# Varying a minibinder against a GIY-YIG nuclease family protein

The target is a bacterial protein of the GIY-YIG nuclease family, possibly a single domain of it.

Target sequence: MSLILSGYIFNGPTSLVDYKHTDADGLFAIFYLKYPEKKVADYGVLYIGDTKEIEENPEFPKTHKKYQCWIEKGGHEENLYIGFCPTPGLMPKKKELIKRHLIYKYNPMCNK

Starting binder, 82 residues: NYYKERVLELSKNQTPEAREEAVTLIIDLIVEILEDGEHDKKEVEDLKEFLKSIPDEELKNLIEHLIKELEEDIEEMEAANQ

A model of the two together, with the target as the first chain:
Amino acid sequence: MSLILSGYIFNGPTSLVDYKHTDADGLFAIFYLKYPEKKVADYGVLYIGDTKEIEENPEFPKTHKKYQCWIEKGGHEENLYIGFCPTPGLMPKKKELIKRHLIYKYNPMCNK
Amino acid sequence: NYYKERVLELSKNQTPEAREEAVTLIIDLIVEILEDGEHDKKEVEDLKEFLKSIPDEELKNLIEHLIKELEEDIEEMEAANQ
Repeated sequence: MSLILSGYIFNGPTSLVDYKHTDADGLFAIFYLKYPEKKVADYGVLYIGDTKEIEENPEFPKTHKKYQCWIEKGGHEENLYIGFCPTPGLMPKKKELIKRHLIYKYNPMCNK
Repeated sequence: NYYKERVLELSKNQTPEAREEAVTLIIDLIVEILEDGEHDKKEVEDLKEFLKSIPDEELKNLIEHLIKELEEDIEEMEAANQ
């Protein structure tokens, strides 16, 4: 299963509470279900980040500086999901510009 | 310039798919501008002039944002060089 943001494929989404640590170079996104009681896969985007934030934070997700924002805006930890967009070998500046573009386009509530 | 010619061609389609490809090309061009390091301000002004020829208003808005971020990156690089 994947979600597509502006042509970039984010693998998952996988429940954040079931998150398994991985050393993938790329971007990640935090999603929430807009209508969790309907069990319809209608996701909103809360945050877009660089997997370096995960690598630098071995207790991820709970120690991430935006974790509380994700809980507050997504409602519940069990309603949070994570997806990964791999960028193997991509120039770091290009990855940063892609991240900035996605943040601009989707305006995630927690990238403020 | 190859990037600009291709972006202009794509902008005539005015479809979401064409906009996504055009943004990717502009990001590639911006990376080249930043890696070159010389004449960055001239390259920014050339991009702004190019933007006037883009018929797709949504694409124009996306590129304007990218240009604004490029200007900020250039200013940060200049400040770091003192």

The site centers on a helical stretch of the target bearing K93, K94, L97, I98, R100, H101, Y104 and K105, with loop residues S6, G7 and M91 and strand residue Y8 nearby. The binder meets it with helices 2 and 4. Every structure and outcome here comes from computation, not from measurement at the bench.

## 1. E20D

Binder E20, in helix 2, rests against target S6. With E20D, predicted binding improves over the starting design, and this variant becomes the current lead.

D20 still touches S6, adds hydrogen bonds to it and to the backbone of target G7, and forms a salt bridge with target K105. Binder E69 also pairs with target R100. Aspartate is one methylene shorter than glutamate, which probably places the same charge better against the loop.

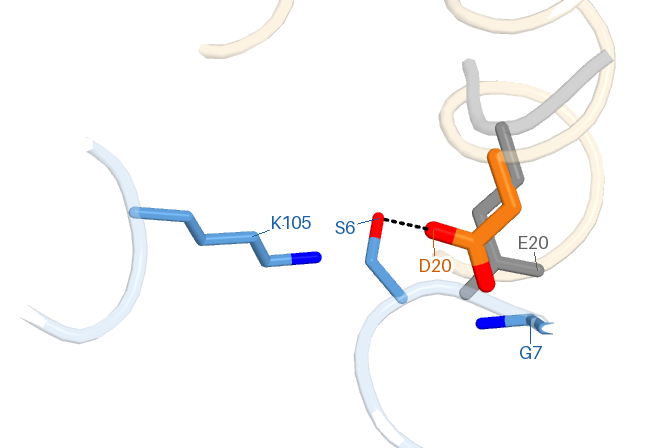
E20D beside target S6, G7 and K105, with the old side chain gray, the new one orange and target residues blue. Each close-up shows one of several predicted models, with close polar atoms joined by dashes; the description keeps to bonds found in a majority of the models.

## 2. D73I

Binder D73, in helix 4, forms salt bridges with target K93 and R100. Carrying D73I, the binder forms a modelled interaction that matches that of the current lead, which stays in place.

I73 lies against target K93 and L97, and binder I27 gains contact with target K94. Nonpolar packing may offset the lost charge pairs.

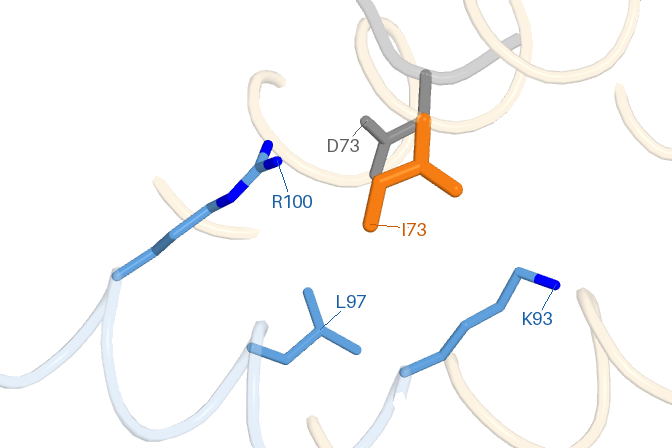
D73I with target K93, L97 and R100.

## 3. T24D

Binder T24, in helix 2, only grazes target Y8. The binder bearing T24D is predicted to engage the target more tightly than the current lead does, so the substitution is carried forward.

D24 hydrogen-bonds to Y8 and forms a salt bridge with target K94, while binder I27 and V31 gain packing on target K94 and K93, respectively. These gains apparently outweigh the loss of binder D20's hydrogen bond to target S6 and binder E69's bridge to target R100.

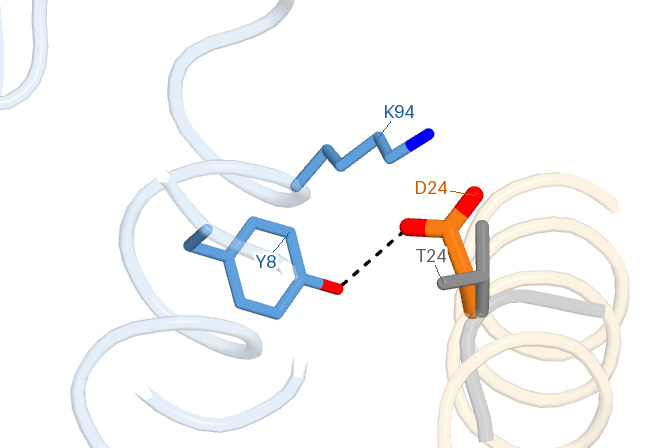
T24D with target Y8 and K94.

## 4. D20G

Binder D20 touches target S6 and pairs with target K105. With D20G installed, the design is expected to be an equivalent binder, and the current lead keeps D20.

Glycine scarcely reaches S6, while binder D24 gains packing against target Y8. The aspartate's contacts thus seem dispensable here, and part of the benefit of E20D may have come from removing a longer side chain.

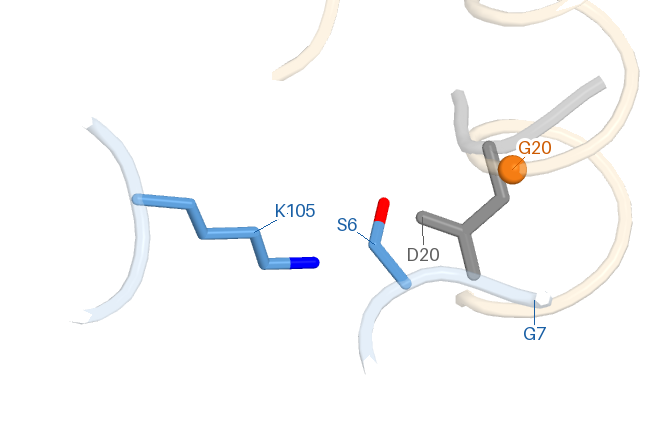
D20G with target S6, G7 and K105.

## 5. H65L

Binder H65, in helix 4, lies against target Y104. As a result of H65L, predicted affinity falls sharply, and H65 stays.

The variant cannot be placed reliably on the target, so there are no new contacts to interpret. Histidine's flat, polar ring may suit the tyrosine in a way that branched leucine cannot.

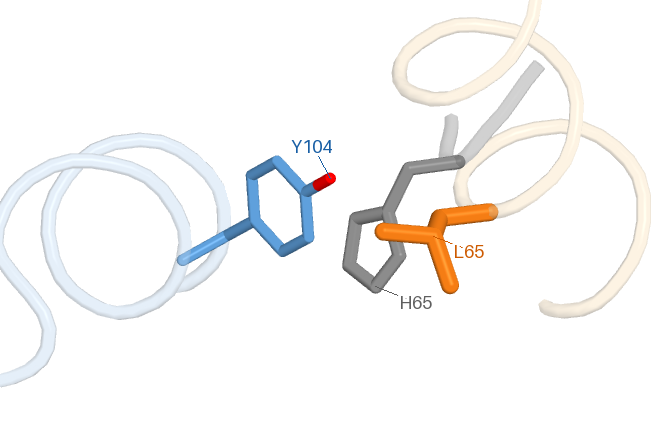
H65L with target Y104.

## 6. L62D

Binder L62, in helix 4, contacts target H101 and Y104. The L62D variant is computed to be a better binder than the current lead and replaces it.

D62 packs against target H101 and K105, hydrogen-bonds to Y104 and forms a salt bridge with K105. That lysine also trades binder D20 for binder E58 as a partner, while binder D20 and D28 gain packing on target G7 and K94, respectively. A carboxylate probably serves the tyrosine hydroxyl and the lysine charge better than leucine can.

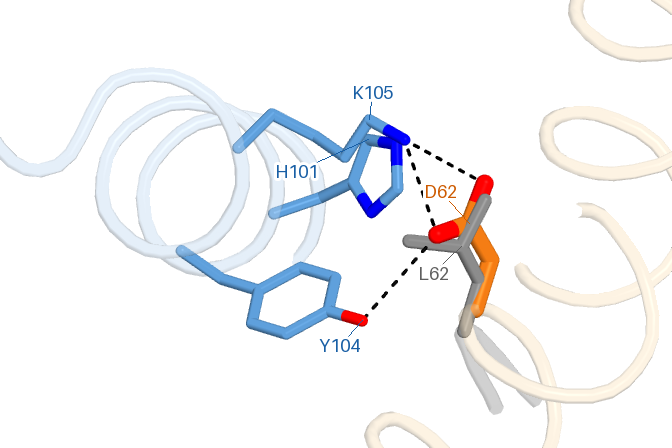
L62D with target H101, Y104 and K105.

## 7. L34E

Binder L34, in helix 2, leans on target K93. With L34E, predicted binding holds steady versus the current lead, which retains L34.

E34 keeps the packing and adds a salt bridge to K93. Binder E69 pairs with target R100, and target Y104 gains a backbone hydrogen bond with binder N61 but loses its bond to binder D62. Charged groups must shed water to pair, which may explain why the extra bridges bring no clear gain.

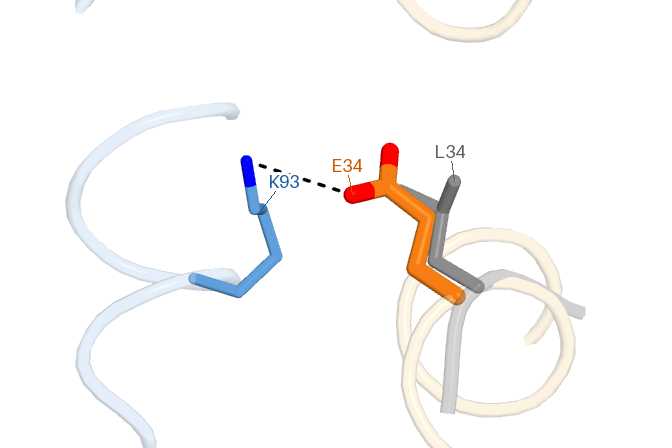
L34E with target K93.

## 8. E35L

Binder E35, in helix 2, touches target M91. Carrying E35L, the binder forms an interaction predicted to match that of the current lead, and the substitution is not kept.

L35 touches the same methionine, and nothing else shifts. This contact apparently gains little from a more hydrophobic partner.

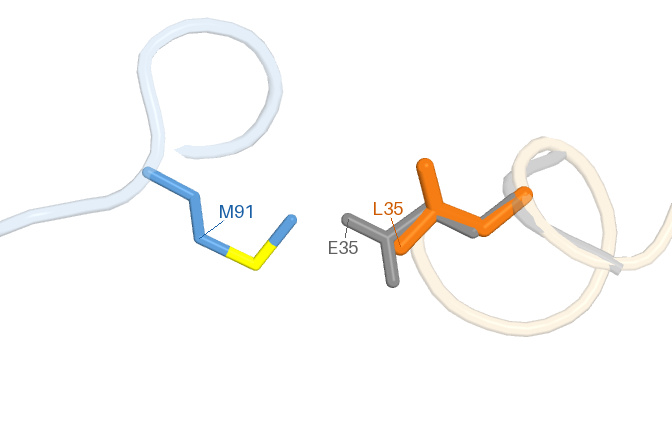
E35L with target M91.

## 9. N61K

Binder N61, in helix 4, makes only glancing contact with target Y104. The binder bearing N61K is modelled to engage the target about as tightly as the current lead does, so N61 remains.

K61 makes a backbone hydrogen bond to Y104, which does not require a lysine side chain. Binder D62 loses its bond to that tyrosine, and binder E58 its bridge to target K105. The changes seem to have little net effect.

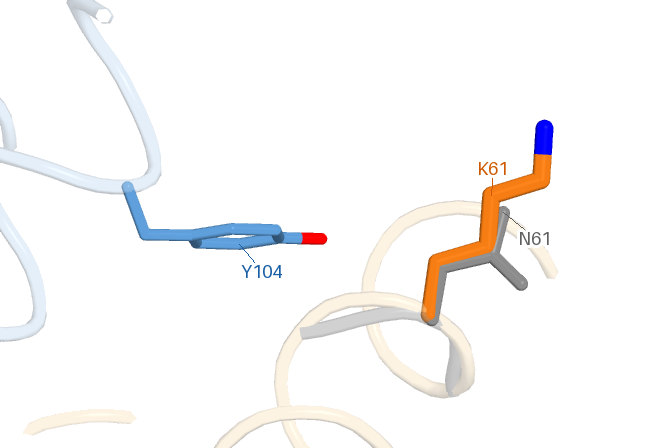
N61K with target Y104.

## 10. D28R

Binder D28, in helix 2, packs against target K94 and forms a salt bridge with it. With D28R installed, the design is expected to be a far inferior binder and is set aside.

No dependable model of the complex emerges. A likely cause is that a bulky positive side chain now faces the lysine, replacing attraction with repulsion.

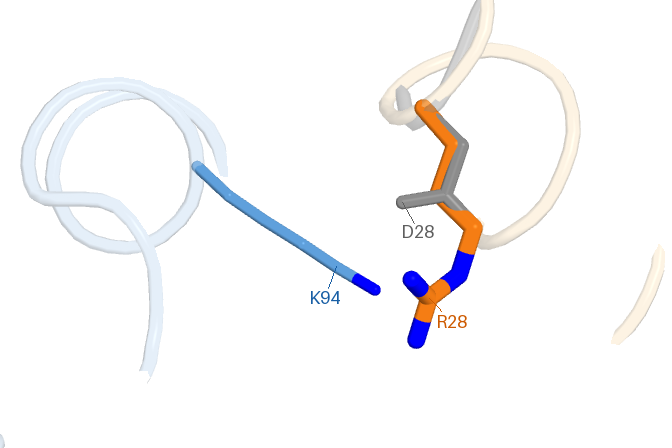
D28R, laid onto the current lead's pose, with target K94.

## 11. V23Q

Binder V23, in helix 2, sits against target H101. As a result of V23Q, computed affinity drops steeply, and V23 stays.

Q23 touches H101 and hydrogen-bonds to it, binder L66 also reaches H101, and binder E69 pairs with target R100. However, binder E58 loses its bridge to target K105, and binder D62 its hydrogen bond to target Y104. N61K tolerates those same losses, so the contacts do not explain the drop. Burying a longer, polar side chain here may be costly.

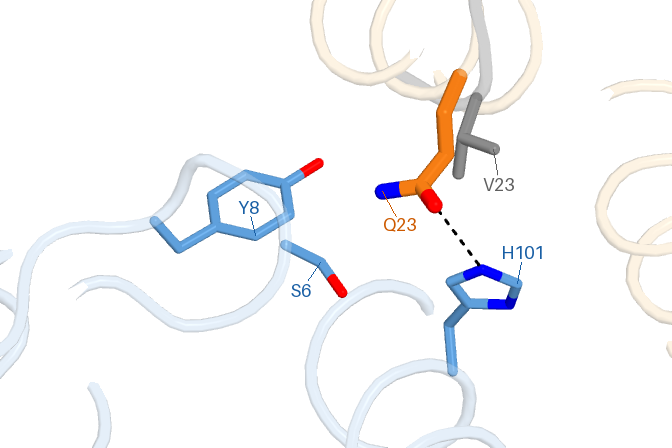
V23Q with target S6, Y8 and H101.

## 12. D62K

Binder D62 touches target H101, hydrogen-bonds to target Y104 and pairs with target K105. The D62K variant is predicted to be a much worse binder than the current lead and is dropped.

K62 puts a positive charge close to K105. Binder D20 regains its bonds to K105 and target S6 but loses hold of target G7, and binder D28 loses packing on target K94. Together with L62D, this suggests that position 62 favors a negative charge.

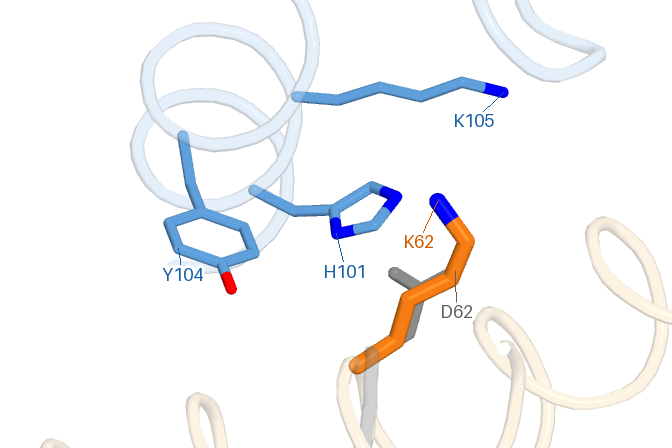
D62K with target H101, Y104 and K105.

## 13. E64Q

Binder E64, in helix 4, has no persistent contact with the target. With E64Q, modelled binding holds steady, and the current lead is unchanged.

Q64 likewise makes no lasting contact, so the charge here probably matters little to the interface.

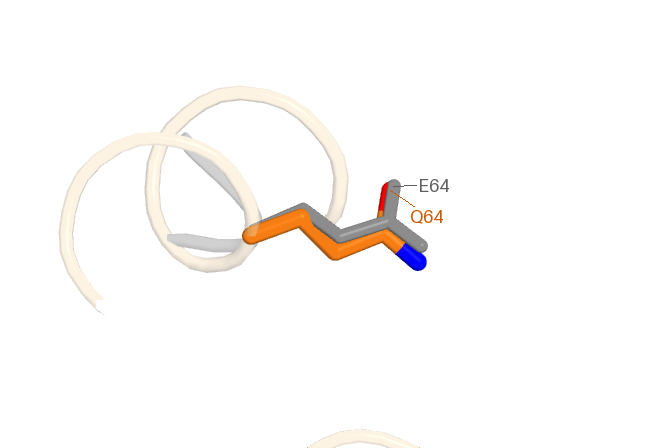
E64Q, with no target residue near enough to be drawn.

## 14. D28A

Binder D28 lies against target K94 and pairs with its charge. Carrying D28A, the binder forms a predicted interaction far weaker than that of the current lead, so D28 is retained.

The bound arrangement is too uncertain to read. Alanine adds neither bulk nor positive charge, so losing the aspartate could be enough to account for both this result and that of D28R.

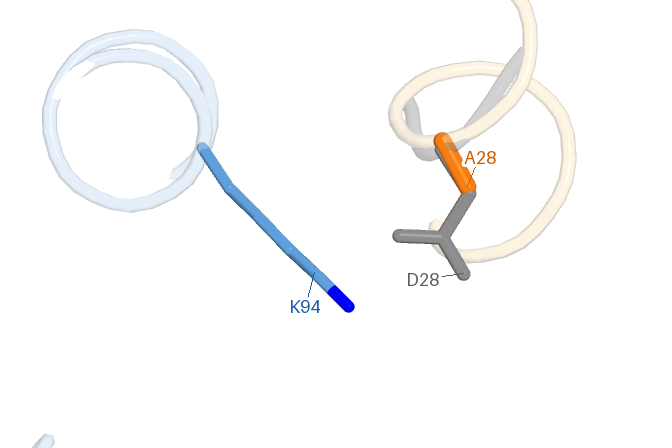
D28A, laid onto the current lead's pose, with target K94.

## 15. D20Q

Binder D20 now touches target S6 and G7 and hydrogen-bonds to the G7 backbone. The binder bearing D20Q is expected to engage the target much less tightly than the current lead does, and D20 stays.

Q20 touches both residues but lacks the hydrogen bond, and binder D28 loses packing on target K94. Since glycine is tolerated, albeit in an earlier lead, the missing bond is unlikely to be the whole story. Length may matter more, as glutamate and glutamine both fare worse than aspartate.

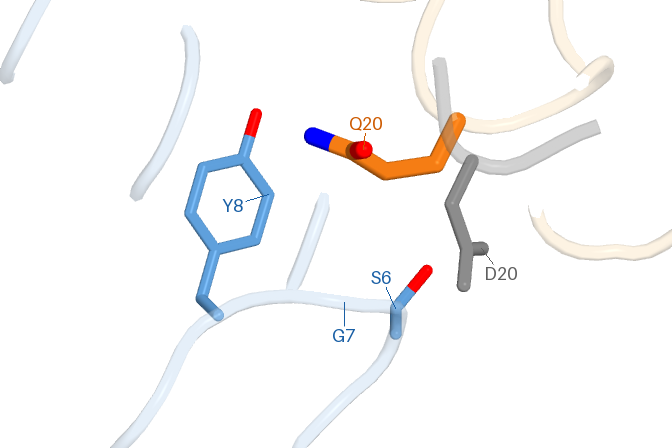
D20Q with target S6, G7 and Y8.

## 16. E35K

Binder E35 rests on target M91. With E35K installed, the design is predicted to be an equivalent binder, and the current lead keeps E35.

K35 preserves the contact. Glutamate, leucine and lysine all fare alike, suggesting that the methionine needs at most some side-chain carbon to lean on.

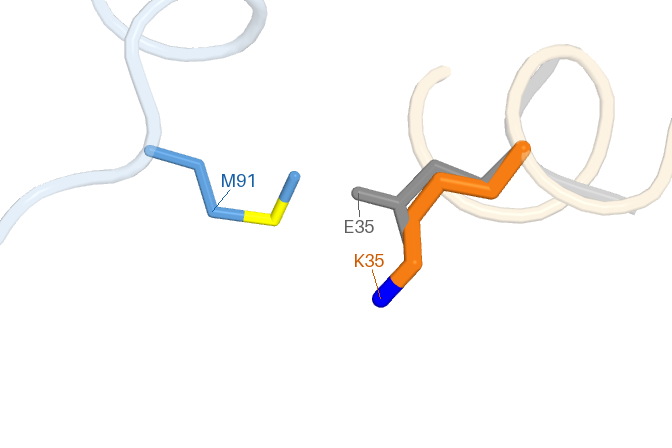
E35K with target M91.

## 17. V23Y

Binder V23 packs against target H101. As a result of V23Y, predicted affinity decreases greatly, and the substitution is not kept.

The variant has no trustworthy placement on the target. Taken with V23Q, this suggests a tight space that suits valine better than larger, more polar side chains, though these trials do not separate size from polarity.

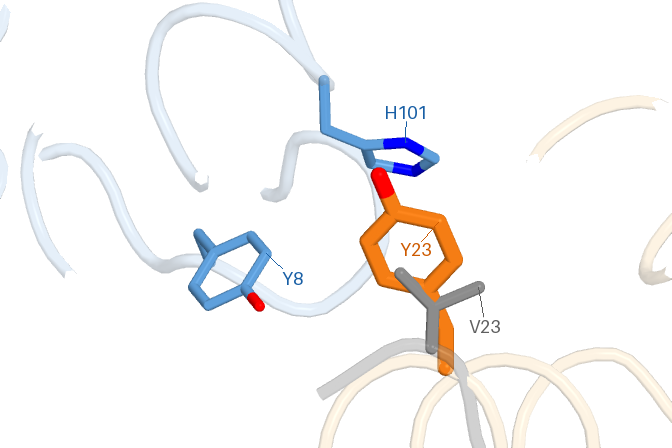
V23Y, laid onto the current lead's pose, with target Y8 and H101.

## What this target wants from a binder

The best design overall carries E20D/T24D/L62D. It is predicted to bind far better than the start, with a confidently modelled interface.

Final sequence: NYYKERVLELSKNQTPEARDEAVDLIIDLIVEILEDGEHDKKEVEDLKEFLKSIPDEELKNDIEHLIKELEEDIEEMEAANQ

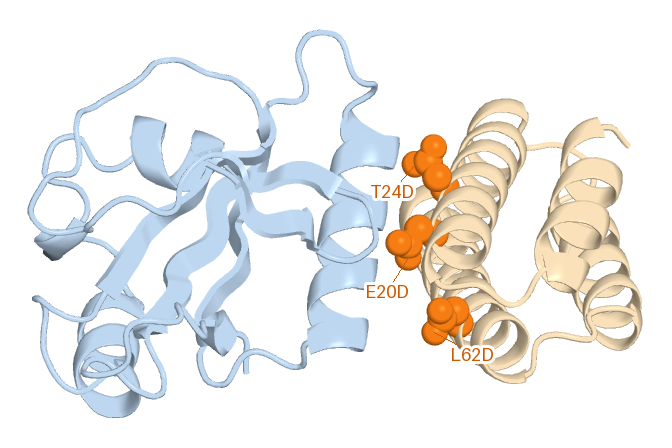
The whole final complex, with the target pale blue, the binder pale orange and the E20D/T24D/L62D side chains as orange spheres.

The predictions favor acidic side chains facing the target's lysines: binder D24 and D28 at target K94, and binder D62, joined by E58, at target K105. D24 and D62 also hydrogen-bond to target Y8 and Y104, respectively. Binder position 20 does best with a short residue, 23 with compact valine and 65 with histidine rather than leucine. Binder I27, I30 and V31 supply nonpolar packing around target M91, L97 and I98, though no trial varies them.

Binder positions 34, 35, 61, 64 and 73 accept the substitutions tried without clear gain. The predictions argue against removing the acid at 28, putting positive charge at 28 or 62, and placing longer side chains at 20 or 23.